Antibody replacements against a DUF3887 domain-containing protein

A tryptophan on a strand is the landmark of this site on a DUF3887 domain-containing protein from Cyanophyceae. Around it lie an arginine, a terminal asparagine and helices bearing hydrophobic side chains.

Target sequence: MKSTPSNQPEQSVQKTFTNLINALEQNNYTNFISQGNPAFKEGLTKQIFTHVSEQLAPRLKKGYSSVFLTKLNQQGYQVYLWKLSFKDGSDDIVARLSLKDAKVAGFWLN

Starting antibody Fv: VH: QVQLVQSGAEVKKPGASVKVSCKAFGYKLTTSYIHWVRQAPGQGLEWVGWINPMDGDTNYAQKFQGRVTMTRDTSISTAYMELSRLRSDDTAVYYCAREVYLYGYLDIWGQGTMVTVSS VL: DIQMTQSPSSVSASVGDRVTIACRASESIFKVLNWYQQRPGKAPQLLIYAASNLHSGVPSRFSGSGSGTDFTLTINSLQPEDFATYYCQQYLRFSWTFGGGTKLEIK

Here is the predicted structure of the unmutated complex.
Amino acid sequence: MKSTPSNQPEQSVQKTFTNLINALEQNNYTNFISQGNPAFKEGLTKQIFTHVSEQLAPRLKKGYSSVFLTKLNQQGYQVYLWKLSFKDGSDDIVARLSLKDAKVAGFWLN
Amino acid sequence: QVQLVQSGAEVKKPGASVKVSCKAFGYKLTTSYIHWVRQAPGQGLEWVGWINPMDGDTNYAQKFQGRVTMTRDTSISTAYMELSRLRSDDTAVYYCAREVYLYGYLDIWGQGTMVTVSS
Amino acid sequence: DIQMTQSPSSVSASVGDRVTIACRASESIFKVLNWYQQRPGKAPQLLIYAASNLHSGVPSRFSGSGSGTDFTLTINSLQPEDFATYYCQQYLRFSWTFGGGTKLEIK
């Protein structure tokens, strides 16, 4: 049973999030999908990943911070949100991580 | 180029069912979610649900639960929405739309399918 | 479900005017909000994602702002092609909801 406070994610979830952001920063598709469930691994193509990584990685490399926002339970999924803030002064992004059965089912950056 | 093409207009009686198709061109259907959004004449947009064409998983708006079924046939790059026990207030244009992975918005919309339910 | 309330429901304006459209969420959605434009007889098109980011190809006269529960779409110097209906939409929860729409009409 997880005992994490409602305003903090479980350590394993935080690590998953950090690994996903690091993979985007490094343009590392294989690592990005490695924790995904089968649908995530097959649906998220290298072409889509690379497009996002090329747009986001420069901002990540200049420096960023993350703040956990909330956790939602939605129809058997656990959904976690972080705010990403960038040193270059560009607008914040909300990252949404969807987990089902401890595997990444979705990841969105807006 | 990339587009979603929907089946033609339907006229139905109350109590019947309708099945609208949405065929993907210029990209692989399984690389995005497909959402269904409807719009009654003169009214706003109403989200019906989504399907993940990769595994067939679905999520429906509460008001359609029990009456809507979303499916896909990846061999012909087509998603479907079936709405049963039709009522006159189901009269609407039904859109399918693609959700861009990682961004979470609807970038490509089908042309819409008018479904008219009248006695 | 998260209710999205738009105001006004309609507005009359002239080419060159500045128009502001409001959207309120029934609970905090952080910045997890899109804006869509729908021209008569056409499917909607994305304008703004994540409250404030312009979608590719959207003119700079459009801007979005807000966080939490209160959001604004602004159009500076209206053009003839801007007369359409505008919808906000939250995507924080799987059950997506749209605002009721704001119809922008020419005077």
């Amino acid at each position: 049973m997880k005992s994490t406070p409602s305003n903090q994610p479980e350590q394993s979830v935080q690590k998953t999030f950090t690994n996903l952001i690091n993979a985007l920063e490094q343009n590392n598709y294989t690592n990005f999908i490695s924790q995904g469930n089968p649908a995530f691994k097959e649906g998220l193509t290298k072409q889509i990943f690379t497009h996002v990584s090329e747009q986001l990685a420069p901002r990540l490399k200049k420096g960023y911070s993350s703040v956990f926002l909330t956790k939602l339970n939605q129809q058997g999924y656990q959904v976690y949100l972080w705010k990403l803030s960038f040193k270059d002064g560009s607008d914040d992004i909300v990252a949404r991580l969807s987990l089902k059965d401890a595997k990444v089912a979705g990841f969105w950056l807006n | 180029q990339v587009q979603l093409v929907q089946s033609g207009a339907e006229v139905k009686k109350p109590g019947a069912s309708v099945k609208v198709s949405c065929k993907a061109f210029g990209y692989k259907l399984t690389t995005s979610y497909i959402h269904w959004v409807r719009q009654a004449p003169g009214q706003g947009l109403e989200w019906v649900g989504w399907i993940n064409p990769m595994d067939g998983d679905t999520n429906y708006a509460q008001k359609f639960q029990g009456r809507v079924t979303m499916t896909r046939d990846t061999s012909i790059s087509t998603a479907y929405m079936e709405l049963s026990r039709l009522r006159s207030d189901d009269t609407a244009v039904y859109y399918c739309a693609r959700e861009v992975y990682l961004y979470g918005y609807l970038d490509i919309w089908g042309q819409g399918t008018m479904v008219t339910v009248s006695s | 479900d998260i209710q999205m309330t738009q105001s006004p429901s309609s507005v009359s304006a002239s080419v060159g005017d500045r128009v502001t459209i409001a959207c309120r969420a029934s609970e905090s959605i952080f910045k997890v909000l899109n804006w869509y434009q729908q021209r008569p007889g056409k499917a909607p098109q994305l304008l703004i994602y994540a409250a404030s980011n312009l979608h590719s190809g959207v003119p700079s006269r459009f801007s979005g702002s807000g966080s939490g529960t209160d959001f604004t779409l602004t159009i500076n110097s209206l053009q003839p092609e801007d007369f359409a209906t505008y919808y906000c939409q939250q995507y924080l929860r799987f059950s997506w909801t749209f605002g009721g729409g704001t119809k922008l009409e020419i005077k």

All structures and binding outcomes here are computed, not measured. Numbering is sequential along each chain. Antibody residues are marked heavy-chain or light-chain, and unmarked residues belong to the target. Each candidate is built on the current lead, initially the starting antibody.

1. Is heavy-chain N52P + G104V predicted to hold the target more firmly than the current lead? The original residues, in CDR-H2 and CDR-H3, only graze A39 and W108, respectively. Prediction: no, less firmly. The valine packs against W108 and its backbone bonds to N110, but contacts with Y77 and L81 disappear elsewhere. Proline may distort CDR-H2, though either replacement could be responsible.

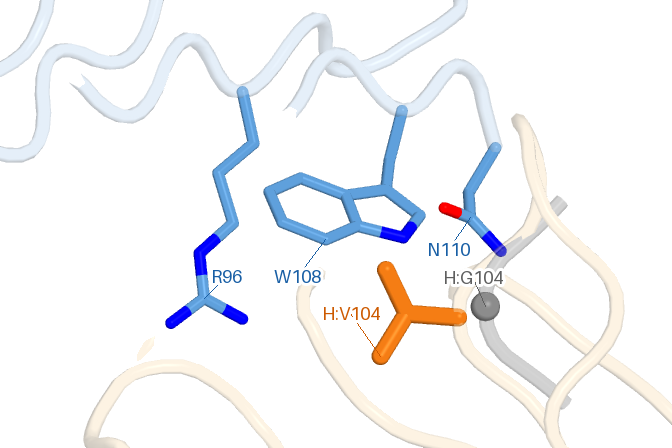
Heavy-chain G104V beside R96, W108 and N110, with the old side chain gray, the new one orange and target residues blue. Dashes in these pictures mark polar contacts in a single prediction; the text follows the consensus of the predictions, so the two can differ.

2. Is heavy-chain E99R + light-chain R93T tolerated without loss of predicted affinity? The CDR-H3 glutamate hydrogen-bonds to W108, while the CDR-L3 arginine brushes L72 and Q74. Prediction: yes, affinity even improves, and this becomes the current lead. The new arginine lies against W108, the threonine skims Q74 and R96, and heavy-chain Y103 gains a backbone hydrogen bond to W108. Covering the tryptophan may help, but neither replacement is isolated.

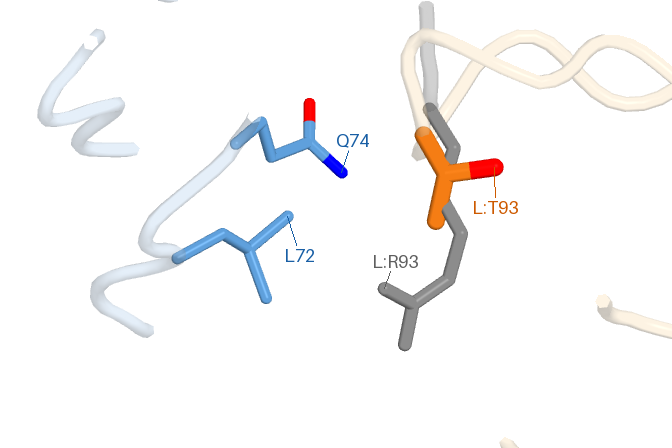
Light-chain R93T with target L72 and Q74.

3. Is the heavy-chain D55Y candidate predicted to bind less or more avidly than the current lead? This CDR-H2 aspartate rests against A39. Prediction: far less avidly. No reliable binding arrangement emerges, possibly because an aromatic ring is too bulky beside that helix.

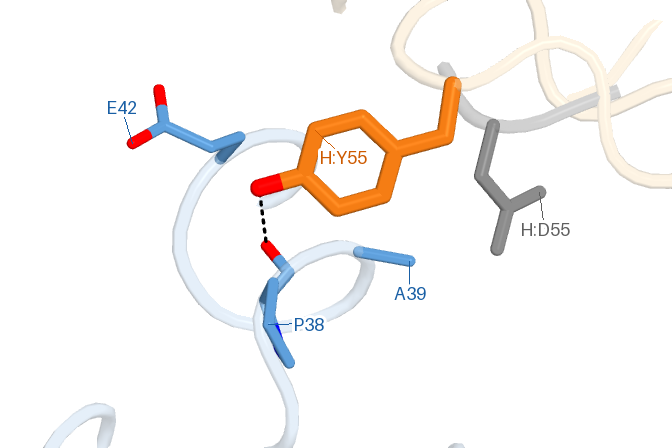
Heavy-chain D55Y with target P38, A39 and E42.

4. Would heavy-chain R99E + Y103G outcompete the current lead? Both CDR-H3 residues meet W108, the arginine by packing and the tyrosine through a backbone hydrogen bond. Prediction: no, it would plausibly lose by a wide margin. Glutamate hydrogen-bonds to W108 and the glycine backbone to N110, but packing on T45 and I48 is lost. Glycine may loosen the loop, although the charge reversal could also matter.

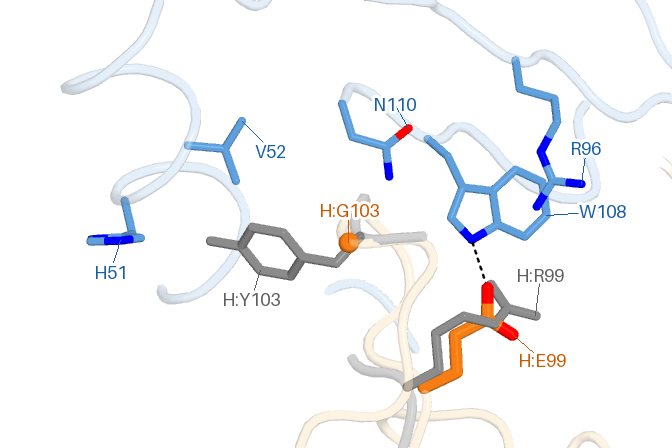
Heavy-chain R99E + Y103G with target H51, V52, R96, W108 and N110.

5. How would heavy-chain D55Y + N59L change the interaction? In CDR-H2, the aspartate touches A39 and the asparagine hydrogen-bonds to Q75. Prediction: it would weaken it greatly. The antibody cannot be placed with confidence. Leucine's side chain cannot hydrogen-bond, but the tyrosine alone is already damaging, so leucine's share is unknown.

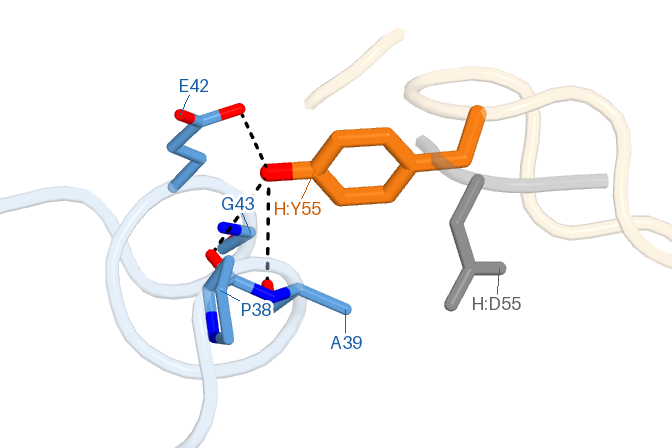
Heavy-chain D55Y with target P38, A39, E42 and G43.

6. Is light-chain F94N expected to leave the target more firmly bound? This CDR-L3 phenylalanine packs against Q74, Y77, V79 and R96, with a backbone hydrogen bond to Q74. Prediction: yes, more firmly, and the replacement is carried forward. Asparagine keeps both Q74 contacts and hydrogen-bonds to R96, while heavy-chain Y103 regains contact with V52. In this setting, those gains seem to outweigh the lost packing.

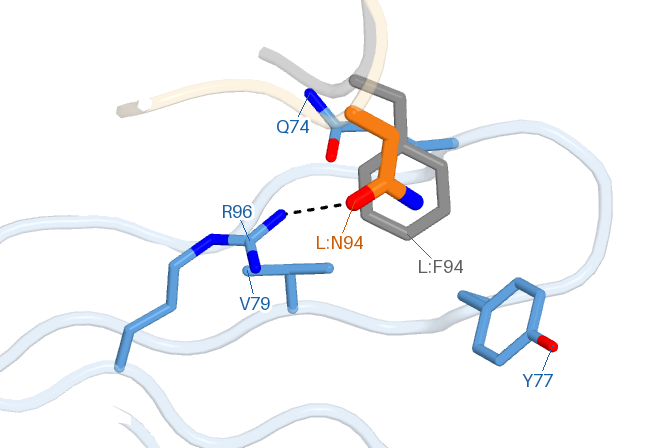
Light-chain F94N with target Q74, Y77, V79 and R96.

7. Is heavy-chain R99E tolerated on its own? The arginine currently lies against W108. Prediction: no, much affinity is lost. There is no dependable structure to inspect. This lead may rely on the arginine's packing, yet glutamate bonds to W108 in the starting antibody, so the penalty probably depends on the surrounding residues.

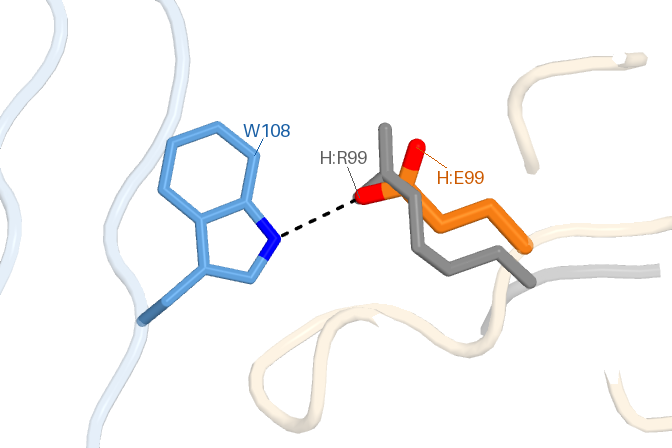
Heavy-chain R99E with target W108.

8. Is the heavy-chain L29I candidate expected to bind less or more avidly than the current lead? This CDR-H1 leucine has no lasting contact with the target. Prediction: about equally avidly, so leucine stays. Isoleucine also makes no steady contact, which probably explains the tie despite added light-chain packing on T70 and L72.

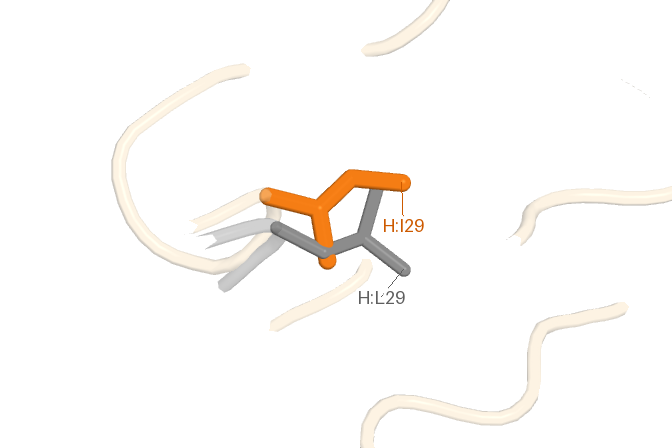
Heavy-chain L29I, with no target residue near enough to draw.

9. Would heavy-chain R99E + light-chain F30Y outcompete the current lead? The arginine covers W108, and the CDR-L1 phenylalanine sits against L69. Prediction: no, it would plausibly fall far behind. No trustworthy complex emerges. The glutamate alone is very costly in this lead, so the result says little about tyrosine's added hydroxyl.

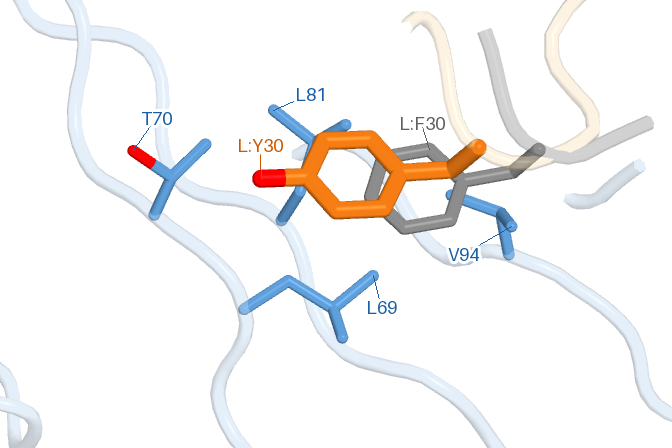
Light-chain F30Y with target L69, T70, L81 and V94.

10. How would light-chain N94D change the interaction? The asparagine hydrogen-bonds to R96 and meets Q74 through packing and a backbone bond. Prediction: it would weaken it. Aspartate keeps the Q74 contacts and forms a salt bridge with R96, but light-chain L92 loses its backbone bond to that arginine. The bridge may not repay this loss and the cost of stripping water from a charge.

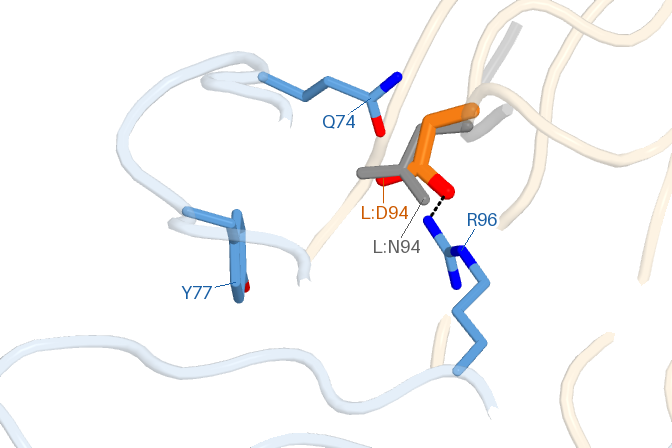
Light-chain N94D with target Q74, Y77 and R96.

11. Is heavy-chain T31L + light-chain L92D predicted to grip the target more firmly? The CDR-H1 threonine touches T45, while the CDR-L3 leucine packs against L81 and bonds through its backbone to R96. Prediction: no, far less firmly. The new contacts are uncertain. Putting a charge beside hydrophobic L81 is a plausible cause, though the bulkier heavy-chain residue may contribute.

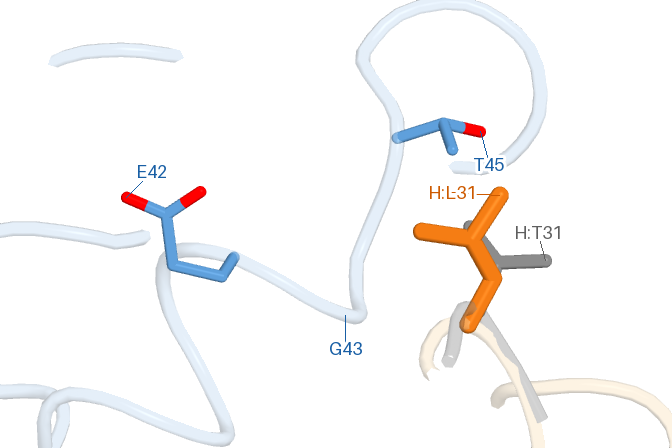
Heavy-chain T31L, laid onto the earlier design's pose, with target E42, G43 and T45.

12. Is heavy-chain R99S + G104K tolerated without loss of computed affinity? The arginine packs against W108, which the glycine hardly reaches. Prediction: yes, affinity even improves, and both replacements enter the current lead. Serine makes no steady contact, but lysine lies against R96 and W108 and bonds through its backbone to N110. Heavy-chain Y103 also gains packing on L109 and N110. Lysine's long hydrocarbon stem may take over covering the tryptophan, outweighing repulsion from nearby R96.

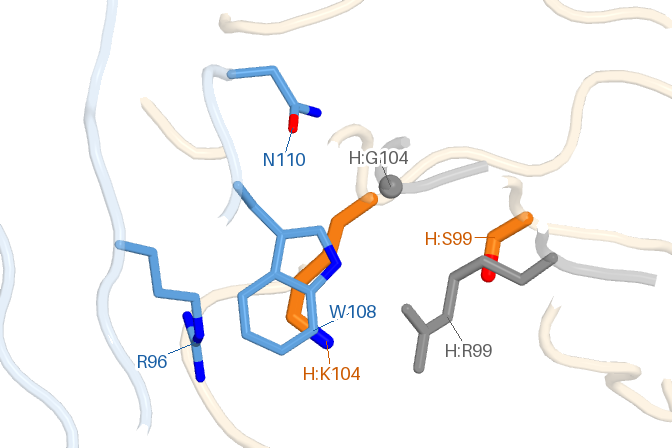
Heavy-chain R99S + G104K with target R96, W108 and N110.

13. Is heavy-chain T31H + light-chain Y91K predicted to bind less or more avidly? The threonine now only skims G43, T45 and I48. The CDR-L3 tyrosine packs against N110, hydrogen-bonds to its side chain and backbone, and makes a backbone bond to R96. Prediction: far less avidly. Histidine settles against G43 and T45, but the new lysine keeps only part of the hold on N110, and CDR-H3 loses contacts with L109 and N110. Removing the ring may unsettle that cluster, though histidine's effect is not separated.

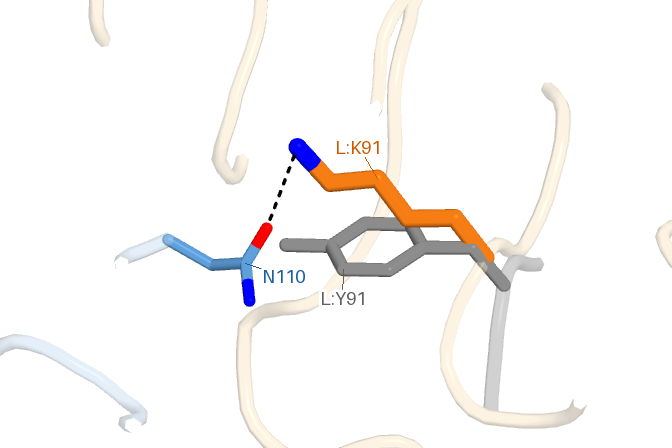
Light-chain Y91K with target N110.

14. Would heavy-chain K104G outcompete the current lead? The lysine spans R96 and W108, with its backbone bonded to N110. Prediction: no, it would plausibly lose heavily. Glycine merely grazes W108 and N110, and neighboring packing on L109 and N110 falls away despite gains elsewhere. This single replacement suggests that lysine both fills space and steadies the loop.

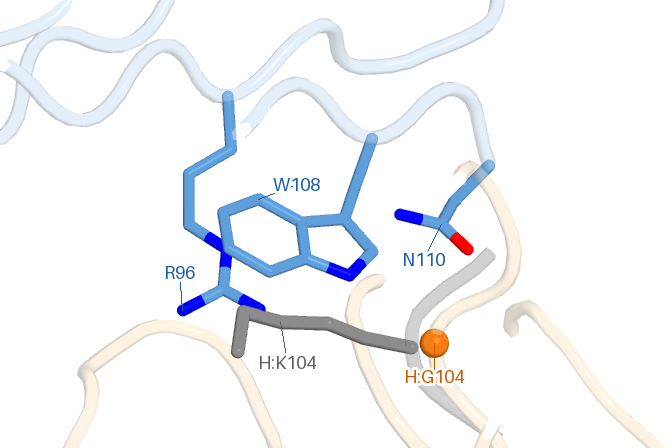
Heavy-chain K104G with target R96, W108 and N110.

15. How would light-chain Y91A change the interaction? The tyrosine holds N110 by packing and hydrogen bonds, and its backbone bonds to R96. Prediction: it would weaken it severely. No convincing bound structure results. Alanine has neither ring nor hydroxyl, so it probably leaves N110 poorly supported.

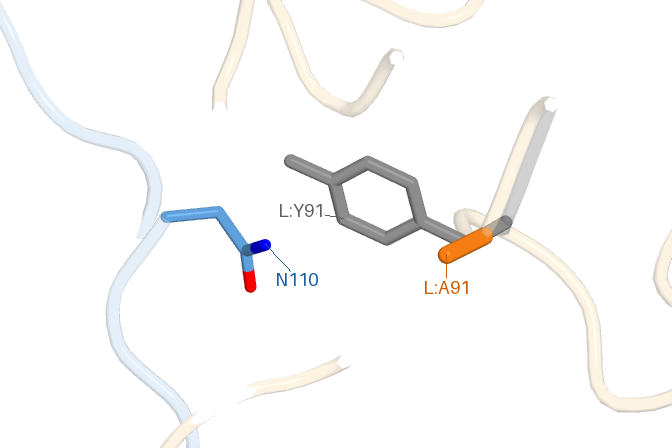
Light-chain Y91A with target N110.

16. Is heavy-chain S99E + light-chain N94F expected to hold the target more firmly? The serine has no steady contact, while the asparagine engages Q74 and now hydrogen-bonds to Q75. Prediction: yes, more firmly, making this the current lead. Glutamate hydrogen-bonds to W108, and phenylalanine keeps the Q74 backbone bond while packing against Q74, Q75, Y77 and V79. Each residue fares worse in an earlier comparison. Perhaps heavy-chain K104, now covering W108, changes what suits these positions, but their separate contributions are unknown.

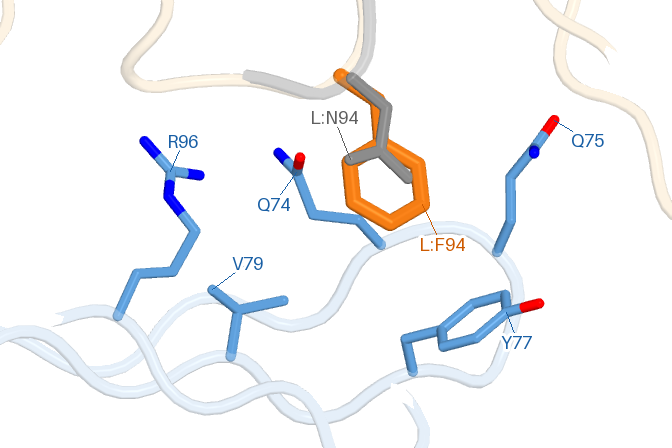
Light-chain N94F with target Q74, Q75, Y77, V79 and R96.

17. Is heavy-chain L29I + K104G tolerated without loss of predicted affinity? The leucine makes no lasting contact, whereas the lysine meets R96, W108 and N110. Prediction: no, affinity drops sharply. Isoleucine stays out of contact, glycine scarcely reaches W108, and heavy-chain Y33 loses its packing there too. Given the earlier single replacements, losing lysine is the likely cause.

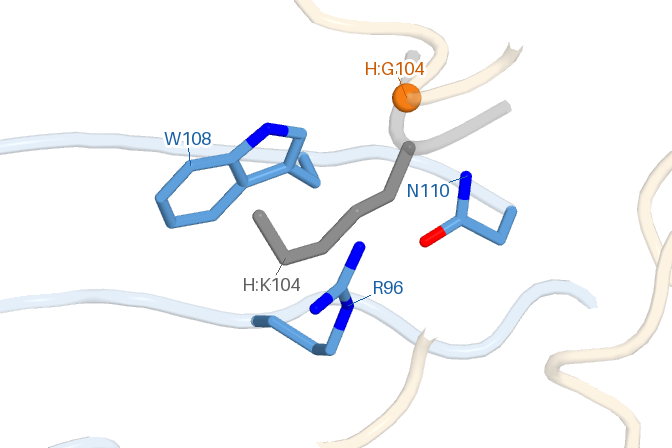
Heavy-chain K104G beside target R96, W108 and N110.

Candidate 16 is the best overall, with predicted binding far better than the starting antibody's and a confidently modelled interface. Its net replacements are heavy-chain G104K + light-chain R93T.

Final sequence: VH: QVQLVQSGAEVKKPGASVKVSCKAFGYKLTTSYIHWVRQAPGQGLEWVGWINPMDGDTNYAQKFQGRVTMTRDTSISTAYMELSRLRSDDTAVYYCAREVYLYKYLDIWGQGTMVTVSS VL: DIQMTQSPSSVSASVGDRVTIACRASESIFKVLNWYQQRPGKAPQLLIYAASNLHSGVPSRFSGSGSGTDFTLTINSLQPEDFATYYCQQYLTFSWTFGGGTKLEIK

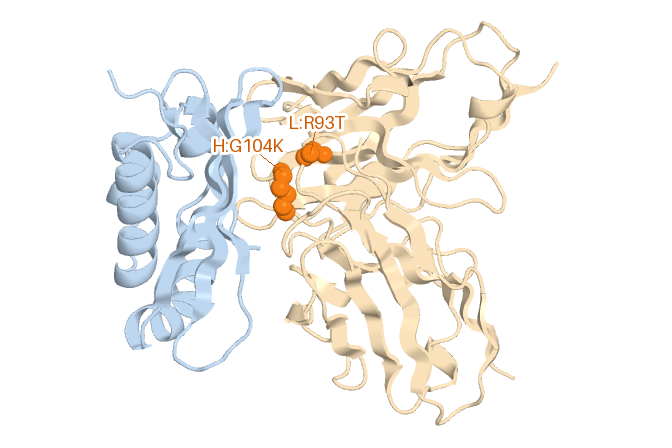
The whole final complex, with the target pale blue, the antibody pale orange and side chains that differ from the start as orange spheres.

The predictions favor a binder that encloses R96, W108 and N110. The clearest preferences are long-chained heavy-chain K104 across R96 and W108, and aromatic, hydrogen-bonding light-chain Y91 at N110. With that lysine present, they favor pairing heavy-chain E99, a hydrogen-bond acceptor for W108, with aromatic light-chain F94 against Y77 and V79. Without it, arginine and asparagine, respectively, do better at those positions.

Hydrophobic contacts complete the modelled interface, although no single replacement tests them. Heavy-chain Y101, L102 and Y103 cover the patch around F32, L44 and V52, while light-chain F30 and L92 meet L69 and L72.

The predictions argue against returning heavy-chain K104 to glycine, removing the ring of light-chain Y91, putting bulky tyrosine at heavy-chain position 55, or placing aspartate at light-chain position 94 and possibly 92. Near R96, they appear to favor close packing and hydrogen bonds over simple matching of charges.